Q: The target is the hydrogenase maturation nickel metallochaperone HypA: MDDSPHHGAPPDEPHGPVRHVDGNALAGLLADVFAADMTMALLACGHCGQAGPLAAAVVEDDGAAAILRCRSCTRTLLTVLRADGRLSLRIGALARLDVAV

The starting binder is a nanobody, numbered sequentially along its chain: QVQLQESGGGLVQPGGSLRLSCAASGFTVSSYIMSWVRQAPGEGREWVSTIQAKSDTPYYADSVKGRFTIARDNVKNTLYLLMDSLKSDDTAVYYCARHDFDEGPKVYWGQGTQVTVSS

This is the structural model for those sequences.
Amino acid sequence: MDDSPHHGAPPDEPHGPVRHVDGNALAGLLADVFAADMTMALLACGHCGQAGPLAAAVVEDDGAAAILRCRSCTRTLLTVLRADGRLSLRIGALARLDVAV
Amino acid sequence: QVQLQESGGGLVQPGGSLRLSCAASGFTVSSYIMSWVRQAPGEGREWVSTIQAKSDTPYYADSVKGRFTIARDNVKNTLYLLMDSLKSDDTAVYYCARHDFDEGPKVYWGQGTQVTVSS
Repeated sequence: MDDSPHHGAPPDEPHGPVRHVDGNALAGLLADVFAADMTMALLACGHCGQAGPLAAAVVEDDGAAAILRCRSCTRTLLTVLRADGRLSLRIGALARLDVAV
Repeated sequence: QVQLQESGGGLVQPGGSLRLSCAASGFTVSSYIMSWVRQAPGEGREWVSTIQAKSDTPYYADSVKGRFTIARDNVKNTLYLLMDSLKSDDTAVYYCARHDFDEGPKVYWGQGTQVTVSS
């Protein structure tokens, strides 16, 4: 049975309710992109300047998209989209990302 | 030279409490973003808690929120993790970490302290 959105190219349905989780939820996904453990990657917000580990950021995840938000000022830092065998990163207010390699 | 030395781990029953300590030398703990991270055998690292430099604003992983408290004692130059209502899922080696924002790309780690929660 095909549970995909119907004809006329409607948008994909979300997998479930939006969850507000910490950035531990994204570290594994981003490890595929950066070939590194992303849990303690250093983020800096370009809007308010607050810095901290990626895992400490707020993640809003509905199963199809994950939005990484600054815990201090709530600006979107990064959006991760998974669709059609593709992972897309949309950069928001992220000023700096330091990855230990 | 930056050094971090964790202590206070041990064997505890579910529902119990522990206080972990991270004695720091070579730097002032209040000047840096400090974190606790844990790793169970065969698993990746899991961020537990962070305390901001200067403001002391704490952040917690969802898995520990409401049960764990991060704090620092600037007189003793020591970071703490107060753990209450421990569960078997909290079993791990706990590491203290210092983030370096301006001086290099590094996270400085201690050697870890084992916490085991079992009945």

A: Every structure and every effect on binding here is a computational prediction, not a measurement.

Q: Binder Y59, in CDR2, rests against target R71. Tighter or looser binding after Y59W?

A: Tighter, by prediction, so Y59W is kept. Tryptophan retains R71 and adds target Q50 and A56, while binder W47 picks up target P53. The larger ring probably spans this patch better.

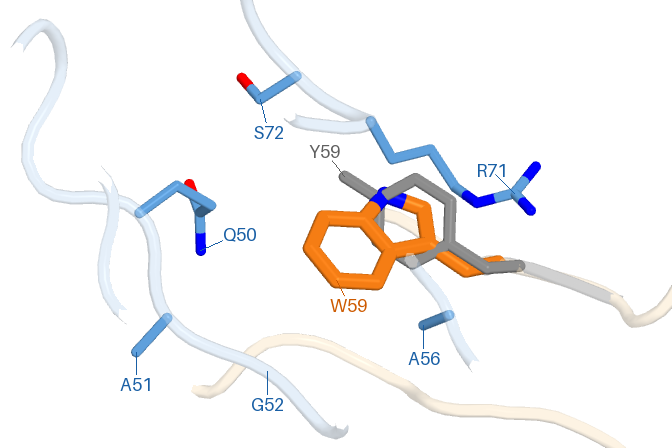
Y59W is shown near target Q50, A56 and R71, with the old side chain gray, the new one orange and target residues blue. Here and below, any dashes link polar atoms that lie close in one sampled model; the text counts only contacts that most of the models share.

Q: Binder I33, in CDR1, touches target A51. Tell me plainly whether I33Q helps or harms binding.

A: It helps in the model and joins the running best. Glutamine hydrogen-bonds to the backbone of target A51. Satisfying that strand's polar backbone may outweigh the packing lost elsewhere, at target Q50 and P53.

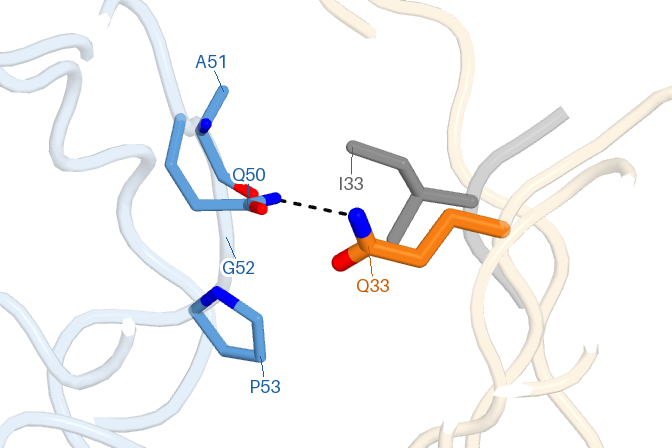
I33Q is shown beside target Q50 through P53.

Q: Binder A53 has no stable contact, while F101, in CDR3, touches target L42 and A51 and hydrogen-bonds through its backbone to R96. Will A53R/F101Y let the binder engage the target more strongly?

A: No, about as strongly by prediction, so neither is kept. Binder R53 finds no steady partner, and tyrosine preserves the old contacts while adding target G52. The two rings seem to do much the same job.

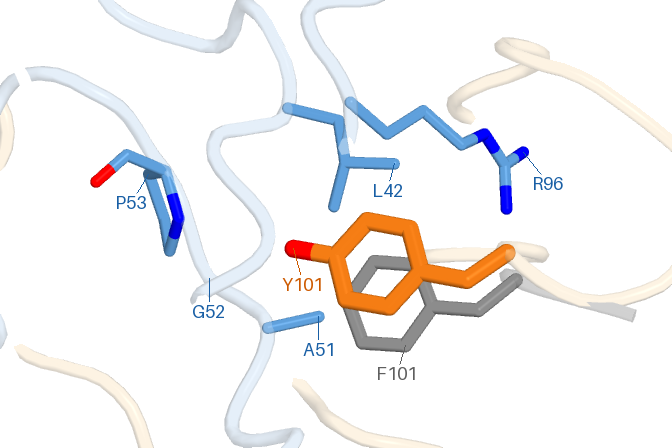
F101Y is shown with target L42, A51, G52 and R96.

Q: Binder V107 grazes target M40. Does V107I hurt binding?

A: No, predicted binding is essentially unchanged, and valine stays. Binder I107 and W47 both settle against M40, but more contact with an already covered methionine may add little.

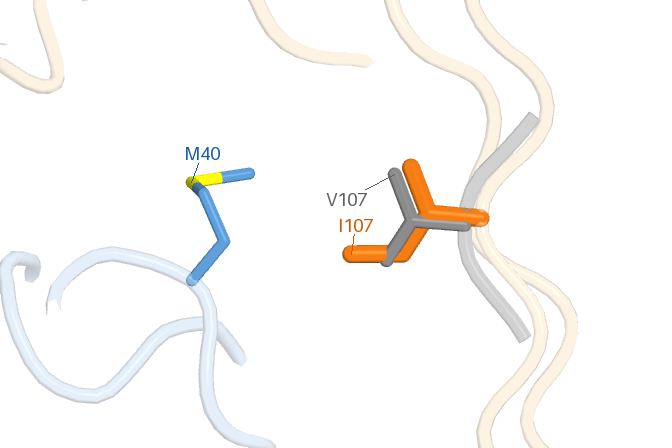
V107I is shown beside target M40.

Q: Binder W59 spans target Q50, A56 and R71, and binder G104 has no lasting contact. Is binding worse or better with W59Y/G104N?

A: Far worse, as modelled. Tyrosine holds only R71, asparagine finds no partner, and the backbone hydrogen bond to target R96 shifts from binder F101 to D102. Losing tryptophan's reach is the likely cost, though G104N may contribute.

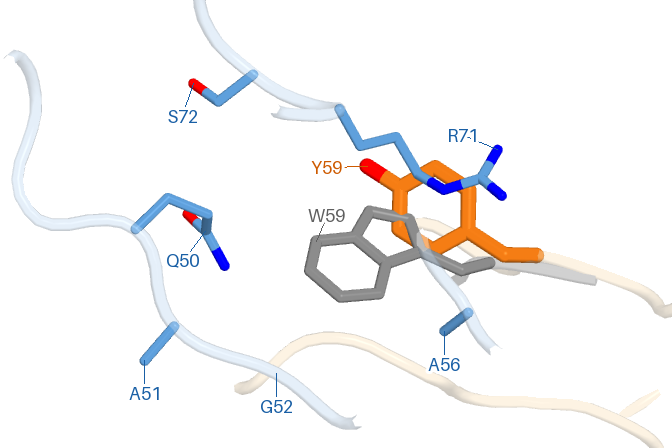
W59Y is shown with target Q50, A56 and R71.

Q: In the running best, W59 covers that same patch and H99, in CDR3, lies against target M40 and P53. Tighter or looser binding after W59Y/H99F?

A: Much looser, by prediction. Tyrosine again gives up target Q50 and A56, while phenylalanine adds target L42. The repeated loss points toward W59Y, but this step cannot separate the two substitutions.

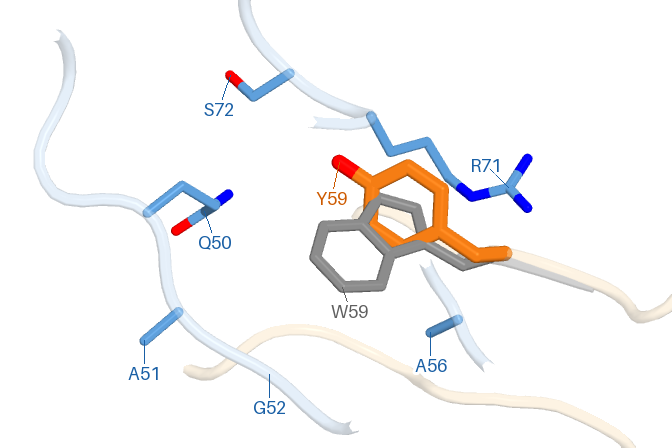
W59Y is shown near target Q50, A56, R71 and S72.

Q: Take binder H99 alone, against target M40 and P53. Tell me plainly whether H99Y helps or harms binding.

A: It harms predicted binding greatly. Tyrosine touches target L42 and P53 and hydrogen-bonds to the backbone of M40, so the contacts don't explain the drop. Perhaps the larger rigid ring fits poorly here.

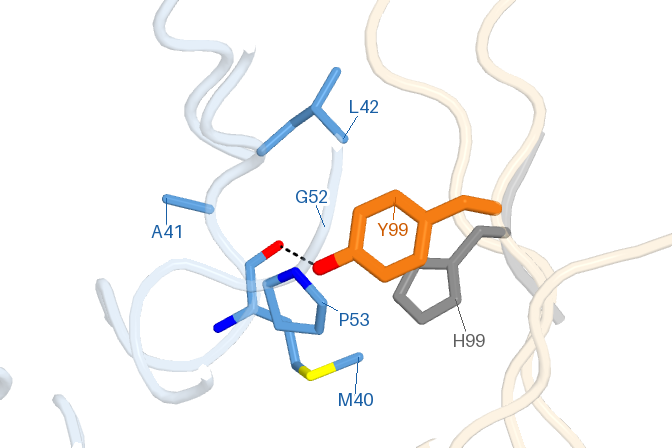
H99Y is shown with target M40, L42 and P53.

Q: Binder H99 meets target M40 and P53, and binder F101 meets target L42, A51 and R96. Will H99F/F101Y let the binder engage more strongly?

A: No, less strongly in the model. Binder F99 adds target L42 and G52. Binder Y101 gains packing with target A44 and R96 but loses its backbone hydrogen bond. Since F101Y looks harmless alongside A53R, suspicion falls on the larger ring at 99.

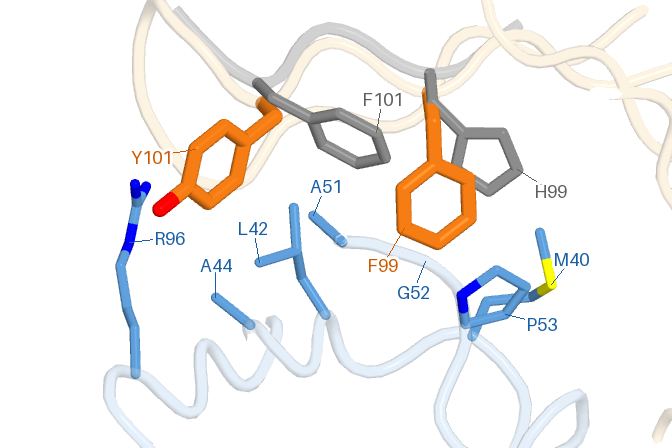
H99F/F101Y is shown among target M40, L42, A44, P53 and R96.

Q: Binder W59 lies across target Q50, A56 and the positively charged R71. Does W59D hurt binding?

A: Yes, it hurts predicted binding badly. Aspartate forms a salt bridge with R71 but abandons Q50 and A56. A charge pair apparently cannot replace the broad ring.

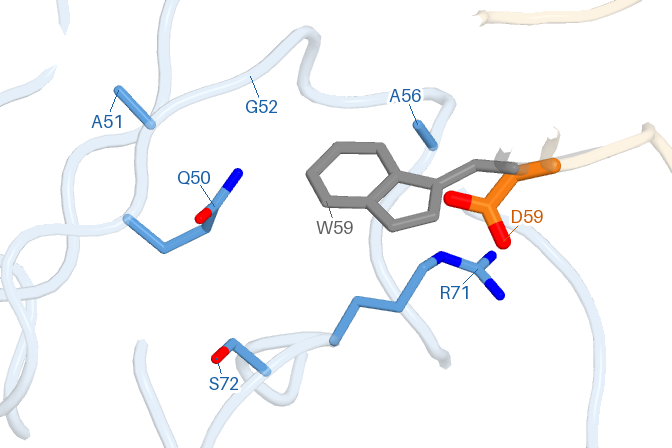
W59D is shown with target Q50, A56 and R71.

Q: In CDR3, binder A97 brushes target M40 and binder P105 touches target D98. Is binding worse or better with A97N/P105Y?

A: Worse, as computed. Asparagine still only brushes M40. Tyrosine keeps D98, adds target A41, L42, V99 and A100, and hydrogen-bonds to the M40 backbone. Those gains don't explain the result; a polar side chain may suit position 97 poorly, but neither substitution is isolated.

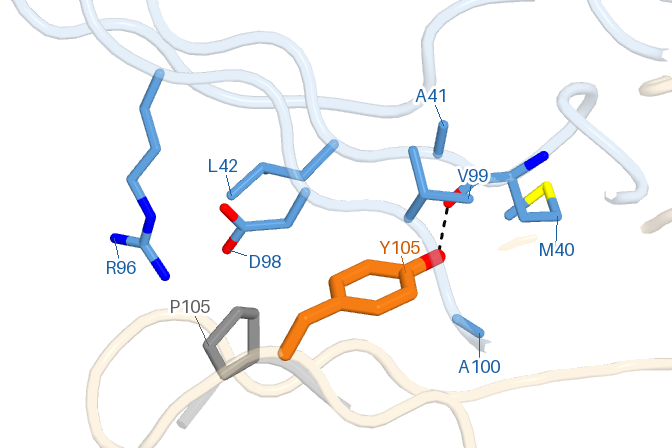
P105Y is shown with target M40 through L42 and D98 through A100.

Q: Binder S35 lightly touches target M40 and P53, and binder F101 still meets target L42, A51 and R96. Tighter or looser binding after S35W/F101W?

A: Looser, by prediction. Binder W35 presses against target M40, L42 and P53, while binder W101 reaches target A44 but loses the hydrogen bond to R96. Binder W59 also leaves target A56, and binder H99 leaves P53, suggesting that the added bulk displaces useful contacts.

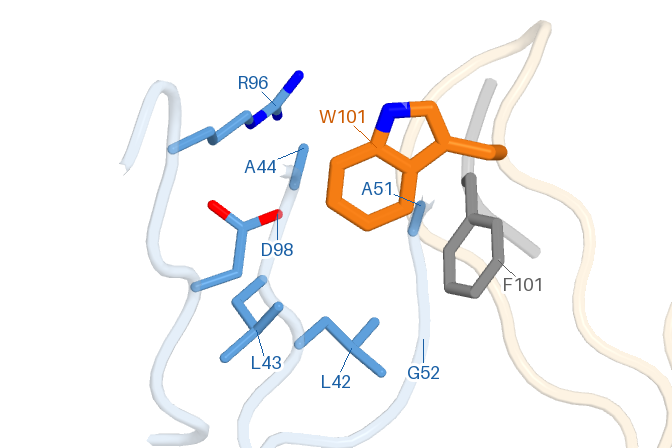
F101W is shown with target L42, A44, A51 and R96.

Q: Binder P105 contacts only target D98. Tell me plainly whether P105W helps or harms binding.

A: Neither, really, in the model, so the running best still carries just I33Q/Y59W. Tryptophan spreads over target L42, L43, A44, R96 and D98, and binder H99 and V107 gain L42. Binder F101 loses its hydrogen bond to R96, which may offset those gains.

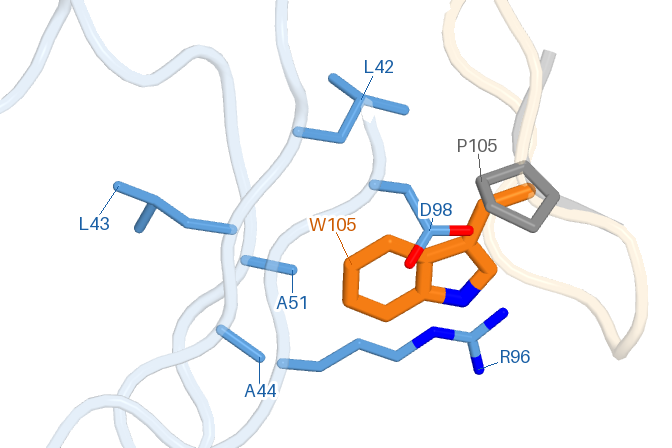
P105W is shown with target L42, L43, A44, R96 and D98.

Q: Binder H99 sits against target M40 and P53, and binder P105 against target D98. Will H99L/P105W let the binder engage more strongly?

A: Yes, more strongly by prediction, and both are carried forward. Tryptophan makes the same contacts as before, and leucine touches target M40, L42 and P53. Since P105W alone changes little, H99L makes the difference, at least with W105 present. Phenylalanine reaches those residues too, so leucine's advantage is probably a smaller, more adaptable shape for this nonpolar patch.

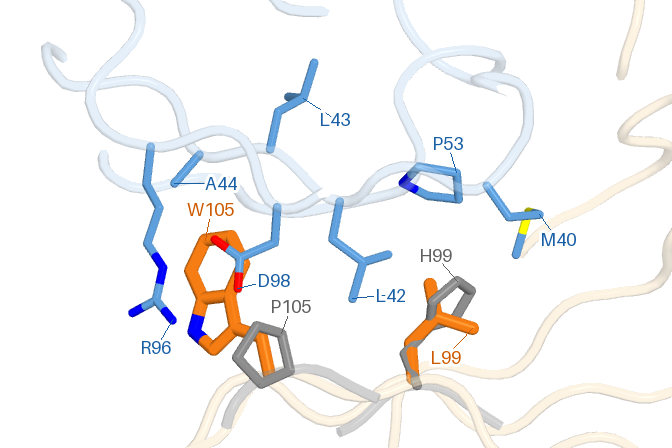
H99L/P105W is shown with target M40, L42, A44, P53, R96 and D98.

Q: Binder D100 skims target L42. Does D100S hurt binding?

A: No, modelled binding is essentially unchanged, and aspartate stays. Serine also just skims L42, so this side chain probably contributes little directly.

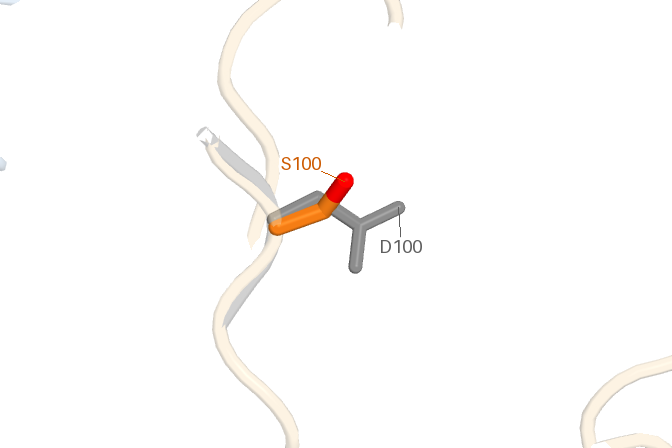
D100S is shown with no target residue close enough to draw.

Q: Binder S35 has only glancing contact with target M40 and P53, as binder D100 does with target L42. Is binding worse or better with S35F/D100K?

A: Far worse, by prediction. Phenylalanine takes up M40 and P53, binder L99 loses both, and binder W59 loses target A56. Lysine has no stable contact. As with S35W, bulk at 35 may crowd position 99, though the charge reversal could also matter.

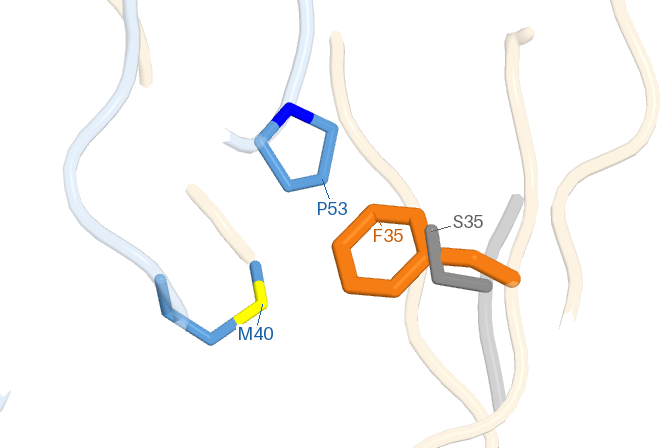
S35F is shown beside target M40 and P53.

Q: Binder Q52 hydrogen-bonds to target Q50, and binder W105 covers target L42, L43, A44, R96 and D98. Tighter or looser binding after Q52T/W105M?

A: Looser, as modelled, so neither is kept. Threonine loses the hydrogen bond and methionine loses A44, although binder E103 gains a backbone hydrogen bond to R96. Either loss could be responsible.

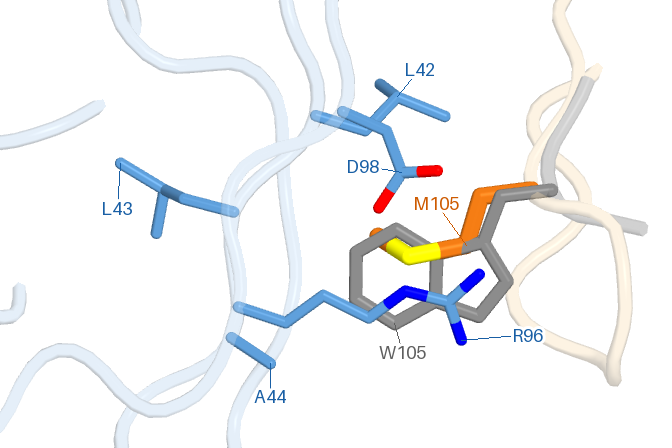
W105M is shown with target L42, L43, A44, R96 and D98.

Q: Which design is best overall?

A: The one carrying I33Q/Y59W/H99L/P105W, which has a confidently modelled interface and is predicted to bind far better than the start: QVQLQESGGGLVQPGGSLRLSCAASGFTVSSYQMSWVRQAPGEGREWVSTIQAKSDTPWYADSVKGRFTIARDNVKNTLYLLMDSLKSDDTAVYYCARLDFDEGWKVYWGQGTQVTVSS

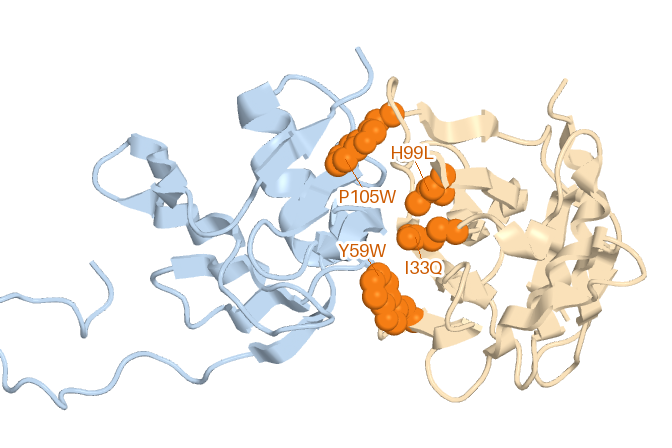
The final complex is shown with the target pale blue, the binder pale orange and the substituted side chains as orange spheres.

Q: What does this target want from a binder?

A: The predictions favor tryptophan at binder 59, spanning target Q50, A56 and R71, and glutamine at binder 33, bonding to the target's A51 backbone. In CDR3 they favor leucine at 99 against target M40, L42 and P53, accompanied by tryptophan at 105 across the neighboring strands. Binder 101 appears to accept phenylalanine or tyrosine, and binder Q52 is probably worth keeping for its hydrogen bond.

The unchanged framework also carries the modelled interface. Binder V37 and W109 touch target M40, binder R45 forms a salt bridge with target D37, and binder W47 and D62 engage the target around D22.

The predictions argue against tyrosine or aspartate at binder 59 and tyrosine at 99. On the evidence of paired substitutions only, they also discourage phenylalanine at 99 and bulky rings at 35. Extra contacts alone are not enough; the favored side chains seem to fit their patch without crowding their neighbors.